# Fitting a nanobody to a BLUF domain

The surface this nanobody covers is mostly helix, bordered by a loop and a strand, and it mixes acidic side chains with hydrophobic ones. It belongs to a BLUF domain-containing protein from an unclassified Stenotrophomonas. All structures and binding effects here are computed, not measured, and may be mistaken.

Target sequence: MTVRAVCYISQAVAGLARARVRQIGRGSTDFNRGVNVTGVLLLDVARFLQYFEGPHDGVEAVLERILAAEDHSDVEVLANGSVPRRYFPQWSMRIIPTSASALQHAATTDWSASAADSVQRLAALSPLHRGERGA

Starting nanobody: EVQLVESGGGLVQPGGSLRLSCTASGMTSDIFGMGWYRQAPGNQRELAATILSTGSTIYADSVKGRFTISRDKNTVYLQMNSLKPEDTAVYYCHLALLLSGRRYAGYWGQGTQVTVSS

Computed backbone of the complex, before any changes:
Amino acid sequence: MTVRAVCYISQAVAGLARARVRQIGRGSTDFNRGVNVTGVLLLDVARFLQYFEGPHDGVEAVLERILAAEDHSDVEVLANGSVPRRYFPQWSMRIIPTSASALQHAATTDWSASAADSVQRLAALSPLHRGERGA
Amino acid sequence: EVQLVESGGGLVQPGGSLRLSCTASGMTSDIFGMGWYRQAPGNQRELAATILSTGSTIYADSVKGRFTISRDKNTVYLQMNSLKPEDTAVYYCHLALLLSGRRYAGYWGQGTQVTVSS
Repeated sequence: MTVRAVCYISQAVAGLARARVRQIGRGSTDFNRGVNVTGVLLLDVARFLQYFEGPHDGVEAVLERILAAEDHSDVEVLANGSVPRRYFPQWSMRIIPTSASALQHAATTDWSASAADSVQRLAALSPLHRGERGA
Repeated sequence: EVQLVESGGGLVQPGGSLRLSCTASGMTSDIFGMGWYRQAPGNQRELAATILSTGSTIYADSVKGRFTISRDKNTVYLQMNSLKPEDTAVYYCHLALLLSGRRYAGYWGQGTQVTVSS
């Protein structure tokens, strides 16, 4: 089975409430589980940056859903291709609030060269490891 | 200019059927996907069904087995059978386009009301 991965950046709506972010997380977790997609979503006060991975049809279904979401606009795909394995298999969608500088650093990573290297840079910029297992 | 023309909504009794259609025009780029989302009063807009350019279909669990999405060129259809009061909502057509190799855009129809009431 080939693992496909997508990373995108987008502009979040102004004043996005914490309750709405939790709702997005629950809905995305349920949807992504149903199509065997795993990944992480970084957000700051202005932007989303999301990496997700899985089977081809599942990844495309998640991307269509992302394009239909009202909580952001200006979706730009930074990377779309095959990866040798899943890098975040434990989360259908992990939401990680982060700083503008950390998200900007992740966004300027060369996502086109190698998904493995890009994922390592993403992991180094976020506290993905501590106490965040499961959904 | 991208335009989405929806039809097929209305009032129907529980157990009844409706067929929604949506025709997209004015695109200068490839269709990535088309689908139907619905919004009941006080709720967030949620997926009902989507069909991707590959022909793959995705359904919300609440409609599986009762709704069928299909596409003929630029027109998407939603056949809704065994309708329940819980299906009452405004149904919006959604068109996803690939604008360039890196940019995507979504477009919404005006919405059509479906009311399931005895």

Residues are numbered sequentially along each chain, not by an antibody scheme. Every swap is in the binder, and each mutant is built on and compared with the current lead, initially the starting nanobody.

## L52F and R102G

Do L52F and R102G do anything to predicted binding?

Result: Yes, they weaken it greatly. In the current lead, CDR2's Leu52 rests against target Glu60 and Glu64, while CDR3's Arg102 forms a salt bridge with target Glu76 and a backbone hydrogen bond with target Val77. The mutant has no reliable docked position. Glycine forfeits the salt bridge and may loosen the loop, but neither swap is tested alone.

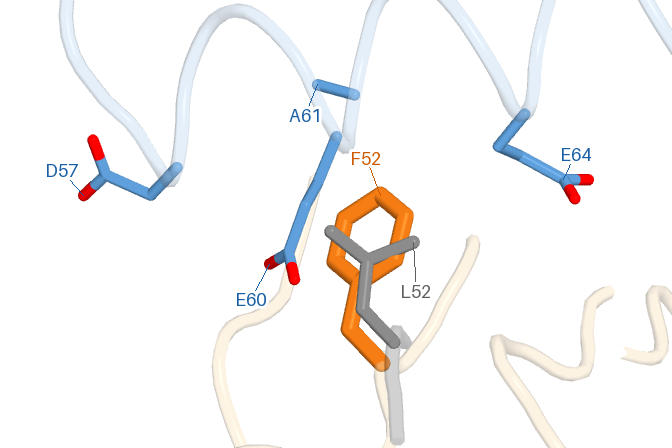
L52F near target Asp57, Glu60, Ala61 and Glu64, with the old side chain gray, the new one orange and target residues blue. In every panel, a dashed line is a polar contact in that particular model; some don't hold up in repeat predictions, and the text doesn't count them.

## F32M and R102M

Is the F32M, R102M mutant predicted to strengthen or weaken binding?

Result: Neither; it stays about the same, and the current lead stands. In CDR1, Met32 touches target Glu60, Leu63 and Glu64, as Phe32 does. Met102 gives up arginine's salt bridge and backbone bond but lies against target Val77, Leu78 and Ala79, and binder Thr54 gains a hydrogen bond to target Asp57. The new contacts plausibly offset the lost ones, so the salt bridge appears replaceable.

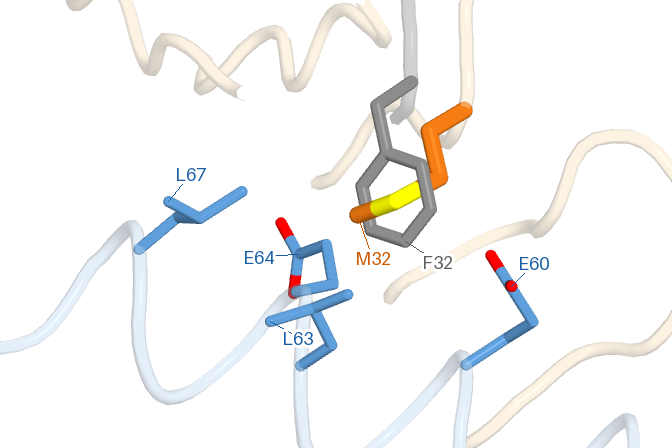
F32M beside target Glu60, Leu63, Glu64 and Leu67.

## T54V and A105V

What do T54V and A105V do to predicted affinity?

Result: They lower it. CDR2's Thr54 grazes target Asp57 and Glu60, and Val54 grazes target His56 and Glu60. Position 105 in CDR3 only brushes target Leu67, as alanine or valine. These faint contacts explain little, though losing a hydroxyl beside acidic residues could be unfavorable.

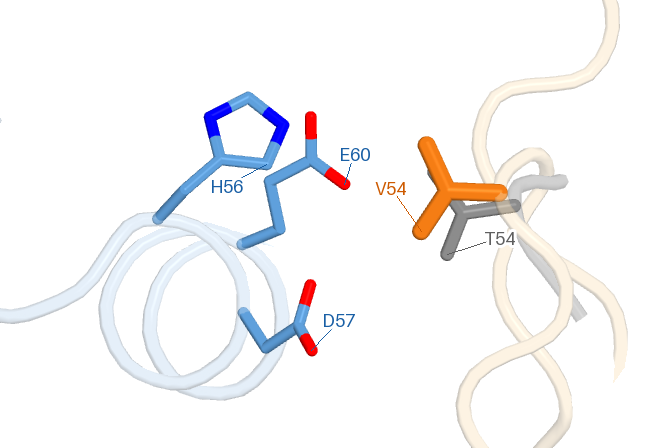
T54V near target His56, Asp57 and Glu60.

## R102H and Y104W

Are R102H and Y104W a gain-of-affinity pair in the model?

Result: No, predicted affinity falls sharply, and no dependable complex emerges. In the current lead, CDR3's Tyr104 sits on a hydrophobic patch of target Leu63, Leu67 and Val77. Tryptophan may be too bulky there, and the shorter, mostly neutral histidine is a poor substitute in Arg102's salt bridge. Either could be responsible.

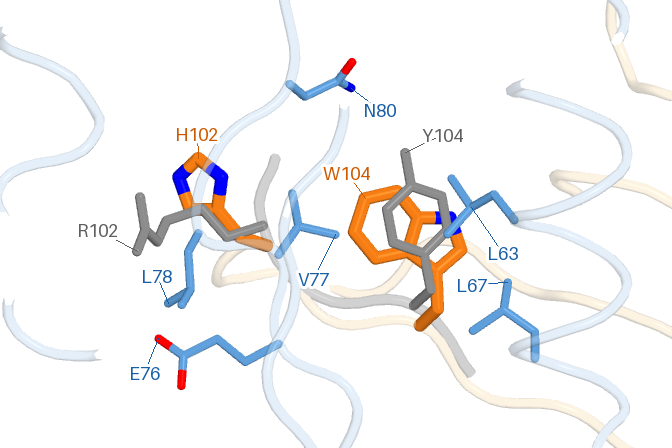
Y104W and R102H with target Leu63, Leu67, Glu76, Val77, Leu78 and Asn80.

## T50H and R102Q

Suppose someone swaps in T50H and R102Q. Would that be an upgrade for binding?

Result: No, a large predicted downgrade, with the binder's placement left uncertain. CDR2's Thr50 lies just within reach of target Glu64, where a histidine ring might crowd the interface. Glutamine at 102 can still form hydrogen bonds but has no charge to pair with target Glu76.

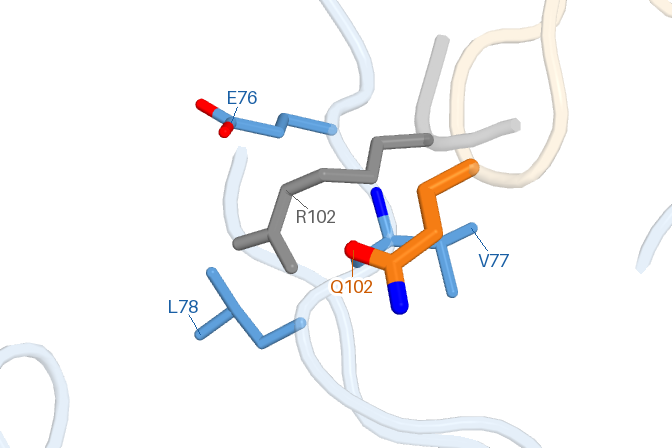
R102Q, laid onto the earlier design's pose, near target Glu76, Val77 and Leu78.

## R102W and A105V

Does combining R102W with A105V change predicted binding at all?

Result: Yes, it weakens it severely, and the model finds no convincing fit. A large, rigid ring replaces the flexible arginine that reaches target Glu76, and a branched side chain replaces the alanine near target Leu67. A105V remains docked when paired with T54V, which casts suspicion on the tryptophan without proving it.

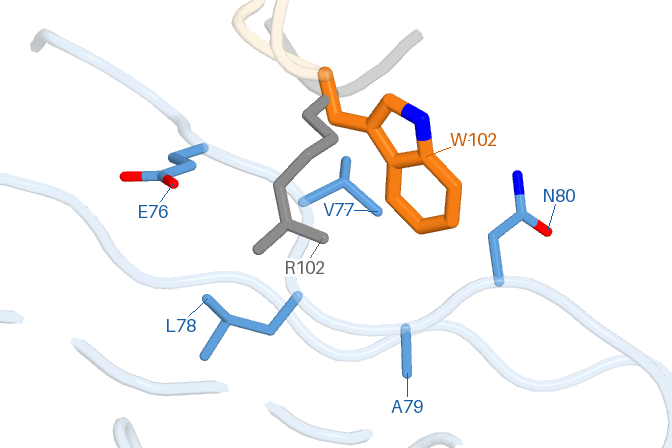
R102W alongside target Glu76, Val77, Leu78, Ala79 and Asn80.

## R102I and R103I

Should R102I with R103I strengthen or weaken binding?

Result: The pair is predicted to weaken it greatly, leaving no trustworthy pose. Besides Arg102's salt bridge, the mutant loses CDR3's Arg103, which skims target Val75 and Glu76. Removing both positive charges beside an acidic edge may be costly, and two branched side chains may reshape the loop.

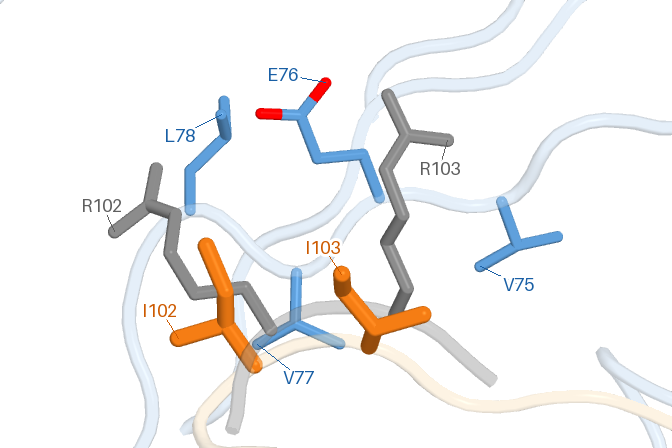
R102I and R103I near target Val75, Glu76, Val77 and Leu78.

## F32R and H94W

How does predicted affinity respond to F32R and H94W?

Result: It drops steeply, and the binder has no settled position. Phe32 covers target Leu63 and the flanking Glu60 and Glu64. His94, at the base of CDR3, hydrogen-bonds to target Glu64 and contacts target Leu67 and Ala68. Arginine might seem suited to the glutamates, but it could bury a charge against the leucine, while tryptophan adds bulk to a central site.

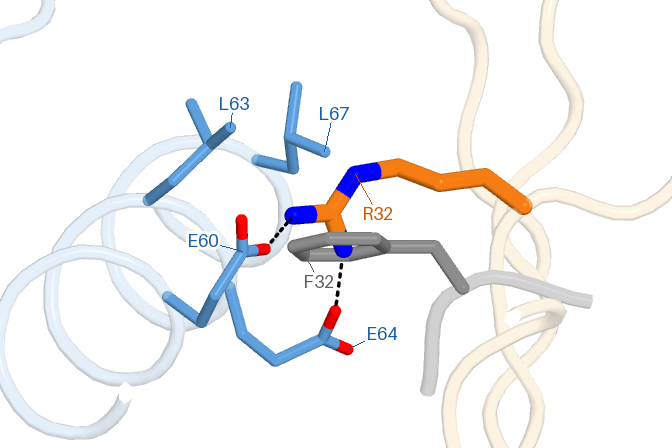
F32R beside target Glu60, Leu63, Glu64 and Leu67.

## I58Y and L98I

Do I58Y and L98I count as gain-of-affinity swaps?

Result: Yes, predicted affinity improves, and this mutant becomes the current lead. CDR2's Ile58 contacts target Phe31 and Ala61. Tyr58 lies against target Val35 and Ala61 and hydrogen-bonds to the backbone of target Asp57, so both its ring and its hydroxyl find partners. CDR3 position 98 makes no lasting contact before or after, making tyrosine the likelier contributor.

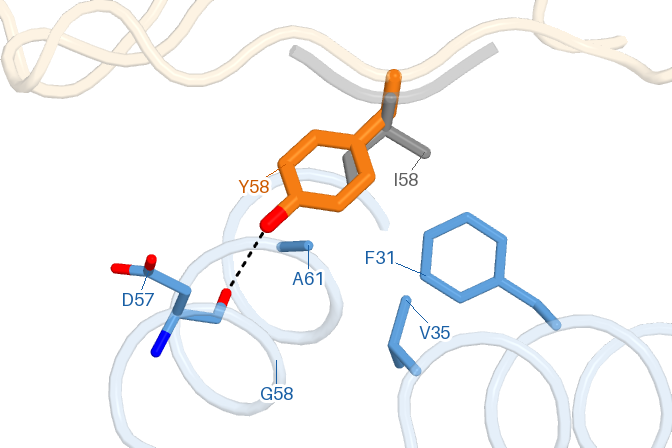
I58Y among target Phe31, Val35, Asp57, Gly58 and Ala61.

## G101R

Suppose G101R goes in alone. Is that an upgrade for binding?

Result: Yes, a predicted upgrade, and it joins the current lead. CDR3's Gly101 has no consistent target contact, Arg101 only grazes target Val77, and binder Arg102 loses packing against target Glu76. The contacts do not explain the gain. A less flexible loop or extra positive charge near an acidic surface might.

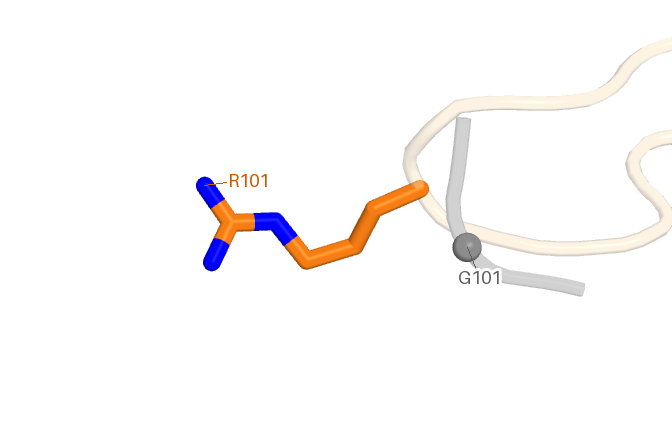
G101R, with no target residue close enough to be drawn.

## L52F and S56G

Do L52F and S56G have any effect on predicted binding?

Result: Yes, they strengthen it, and both are carried forward. Phe52 covers the same target Glu60, Ala61 and Glu64 as Leu52 now does, with a broader face. Gly56 gives up serine's hydrogen bond to target Asp57. Around them, binder Leu47 meets target Phe31, binder Thr50 meets target Glu64, and binder Thr54 hydrogen-bonds to target Glu60.

In exchange, binder Tyr58 loses its hydrogen bond, and framework Gln44 and Arg45 lose packing on target Arg20 and Glu70, respectively. CDR2 seems to reseat on the helix. Phenylalanine can evidently fit at 52, which points toward R102G in the earlier pairing, although the background differs.

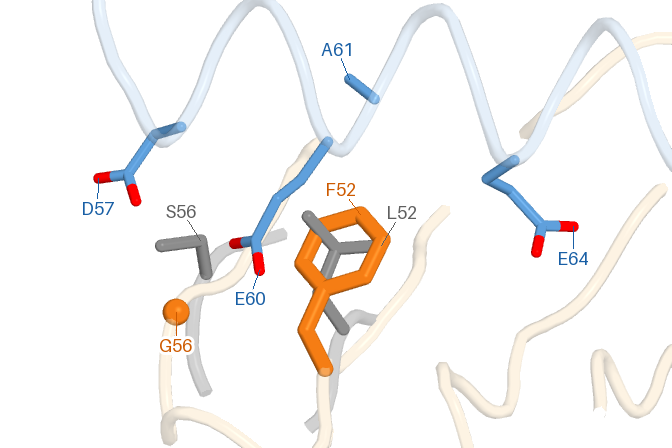
L52F and S56G near target Asp57, Glu60, Ala61 and Glu64.

## T54K and R103K

Is the T54K, R103K mutant expected to bind more tightly or more weakly?

Result: Neither; predicted binding is about the same, and the swaps are not kept. Thr54's hydrogen bond to target Glu60 and Arg103's to the backbone of target Asp74 both disappear, and the lysines only skim target Glu60 and Val75, respectively. Neither bond appears essential, and a lysine near a glutamate does not guarantee a salt bridge.

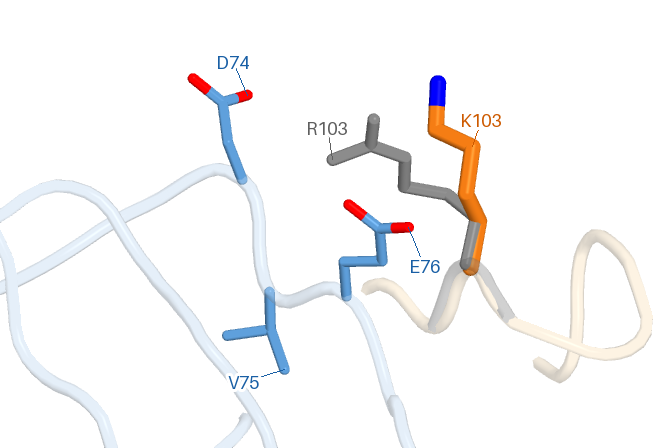
R103K near target Asp74, Val75 and Glu76.

## H94W, R102Q and Y104F

What happens to predicted affinity with H94W, R102Q and Y104F?

Result: It goes down, although most contacts survive. Trp94 keeps histidine's partners and adds packing on target Glu64. Gln102 retains the backbone bond to target Val77 but trades the salt bridge with target Glu76 for a hydrogen bond. Phe104 covers tyrosine's hydrophobic patch. The lost charge, the missing hydroxyl or crowding at 94 could each contribute. Still, H94W and R102Q do not by themselves always prevent docking.

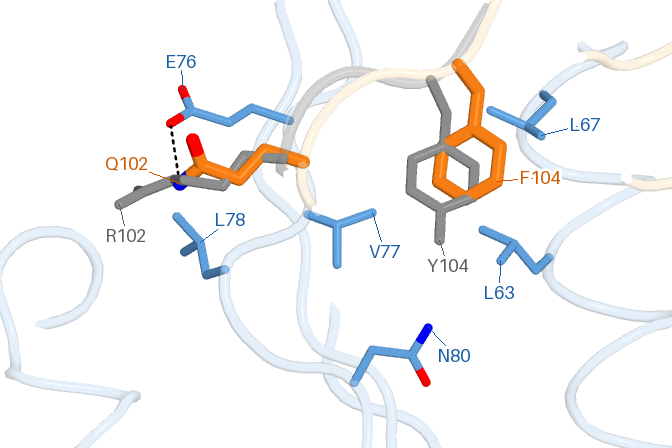
Y104F and R102Q with target Leu63, Leu67, Glu76, Val77, Leu78 and Asn80.

## A96P and Y104R

Do A96P and Y104R make a gain-of-affinity mutant?

Result: No, predicted affinity is much reduced, and no credible complex forms in the model. CDR3's Ala96 lies at the fringe of target Glu64 and Leu67, and proline there may distort the loop. Arginine at 104 offers a charge to target Leu63, Leu67 and Val77, which probably prefer the aromatic ring.

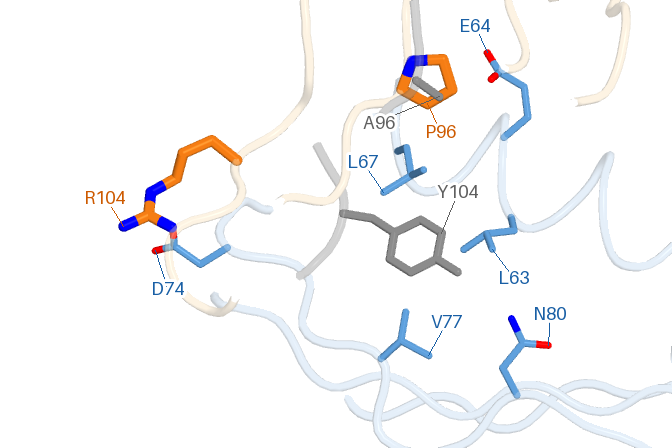
Y104R and A96P, laid onto the earlier design's pose, near target Leu63, Glu64, Leu67, Asp74, Val77 and Asn80.

## F32I and Y58I

Suppose F32I and Y58I go in together. Would binding be upgraded?

Result: No, the prediction is a large downgrade. Ile32 reaches only target Glu60, losing Leu63 and Glu64. Ile58 holds target Phe31 and Val35, both now touched by Tyr58, but loses Ala61. Other contacts shift, with binder Leu47 leaving target Phe31 and binder Phe52 losing packing on target Glu64. Since methionine keeps the contacts at 32, reach seems to matter there more than hydrophobicity alone.

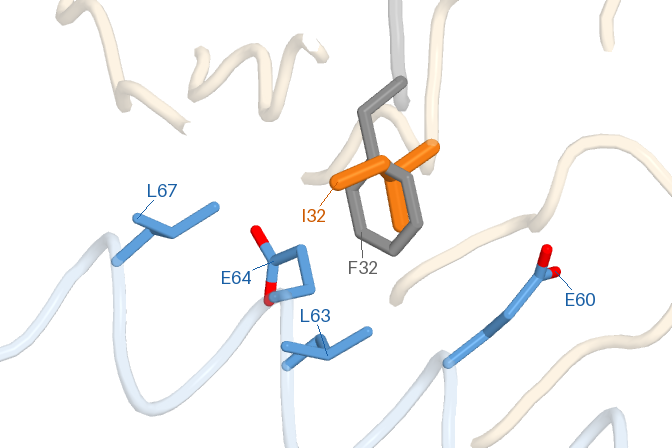
F32I beside target Glu60, Leu63, Glu64 and Leu67.

## S100P, R102N and R103Y

Do S100P, R102N and R103Y alter predicted binding?

Result: Yes, they strengthen it, and all three enter the current lead. Asn102 loses the salt bridge but keeps the backbone bond to target Val77. Tyr103 replaces arginine's bond to the target Asp74 backbone with packing on target Asp74 and Glu76 and a hydrogen bond to Glu76. Binder Tyr104 gains a backbone bond to target Val75.

Position 100 makes no lasting contact either way, though proline may stiffen CDR3. Together, the swaps seem to pair the loop more fully with the target's strand edge, with Tyr103 taking over target Glu76.

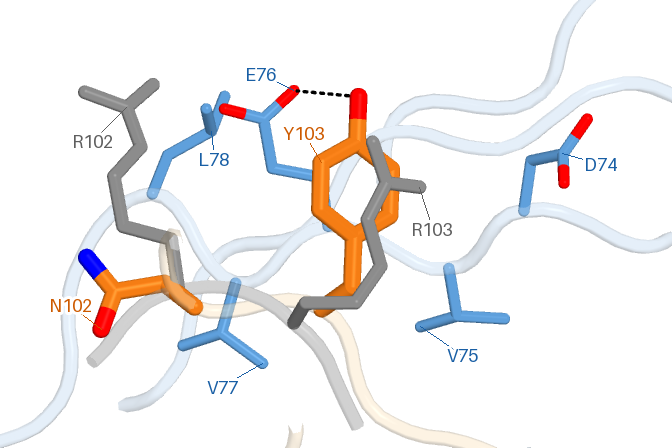
R102N and R103Y along target Asp74, Val75, Glu76, Val77 and Leu78.

## G56E, N102G and Y103E

Are G56E, N102G and Y103E predicted to strengthen or weaken binding?

Result: They are predicted to weaken it greatly, with no well-defined pose. Glu56 brings negative charge close to target Asp57, and Glu103 does so where tyrosine engages target Asp74 and Glu76. Repulsion is plausible at both sites. Gly102 may also loosen the backbone that pairs with target Val77.

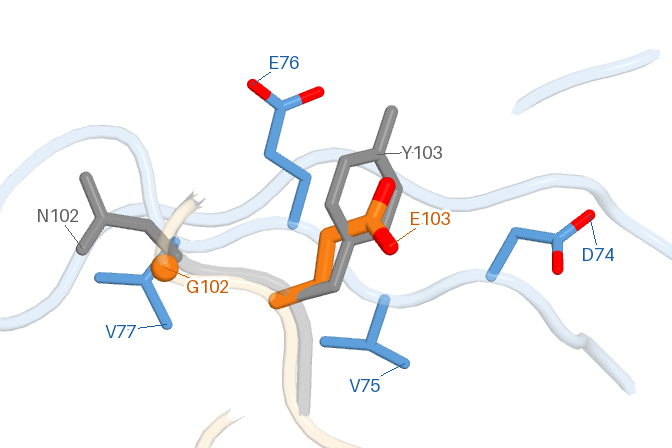
Y103E and N102G near target Asp74, Val75, Glu76 and Val77.

## What this target wants

The best design carries L52F, S56G, I58Y, L98I, S100P, G101R, R102N and R103Y. It is predicted to bind far better than the starting nanobody, with a confidently modelled interface.

Final sequence: EVQLVESGGGLVQPGGSLRLSCTASGMTSDIFGMGWYRQAPGNQRELAATIFSTGGTYYADSVKGRFTISRDKNTVYLQMNSLKPEDTAVYYCHLALILPRNYYAGYWGQGTQVTVSS

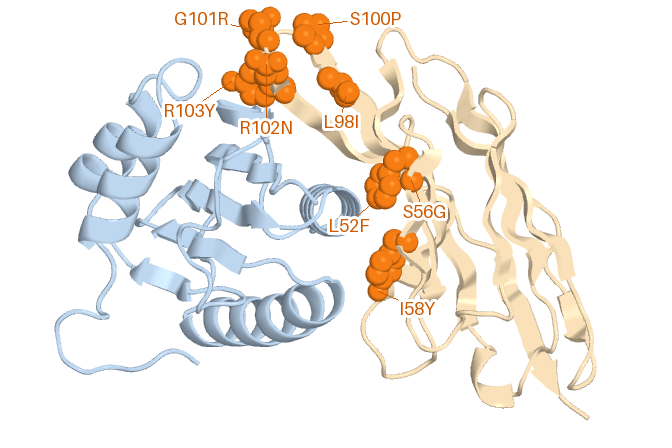
The final complex, with the target pale blue, the binder pale orange and side chains that differ from the start as orange spheres.

Along the helical face, the predictions favor broad or long uncharged side chains: phenylalanine or methionine at binder position 32 over target Leu63, phenylalanine at 52 (paired with Gly56) over target Ala61, and tyrosine at 58 against target Phe31 and Val35. Binder Tyr37 and His94 supply hydrogen bonds to target Glu64, while framework Leu47 and Trp108 cover target Phe31 and Ala68, respectively.

At the strand edge, they favor backbone pairing from binder positions 102 and 104, with Tyr104 on the hydrophobic patch. Target Glu76 can be served by Arg102 or, with Pro100 and Asn102, by Tyr103. Arg101 also helps, for reasons the contacts leave open.

The swaps to avoid are less certain, because each comes with others. The predictions disfavor mutants with acidic residues facing target Asp57, Asp74 or Glu76, arginine at binder 32 or 104, isoleucine at 32, proline at 96, extra bulk at 50, 94, 104 or 105, and glycine, isoleucine or a ring at 102.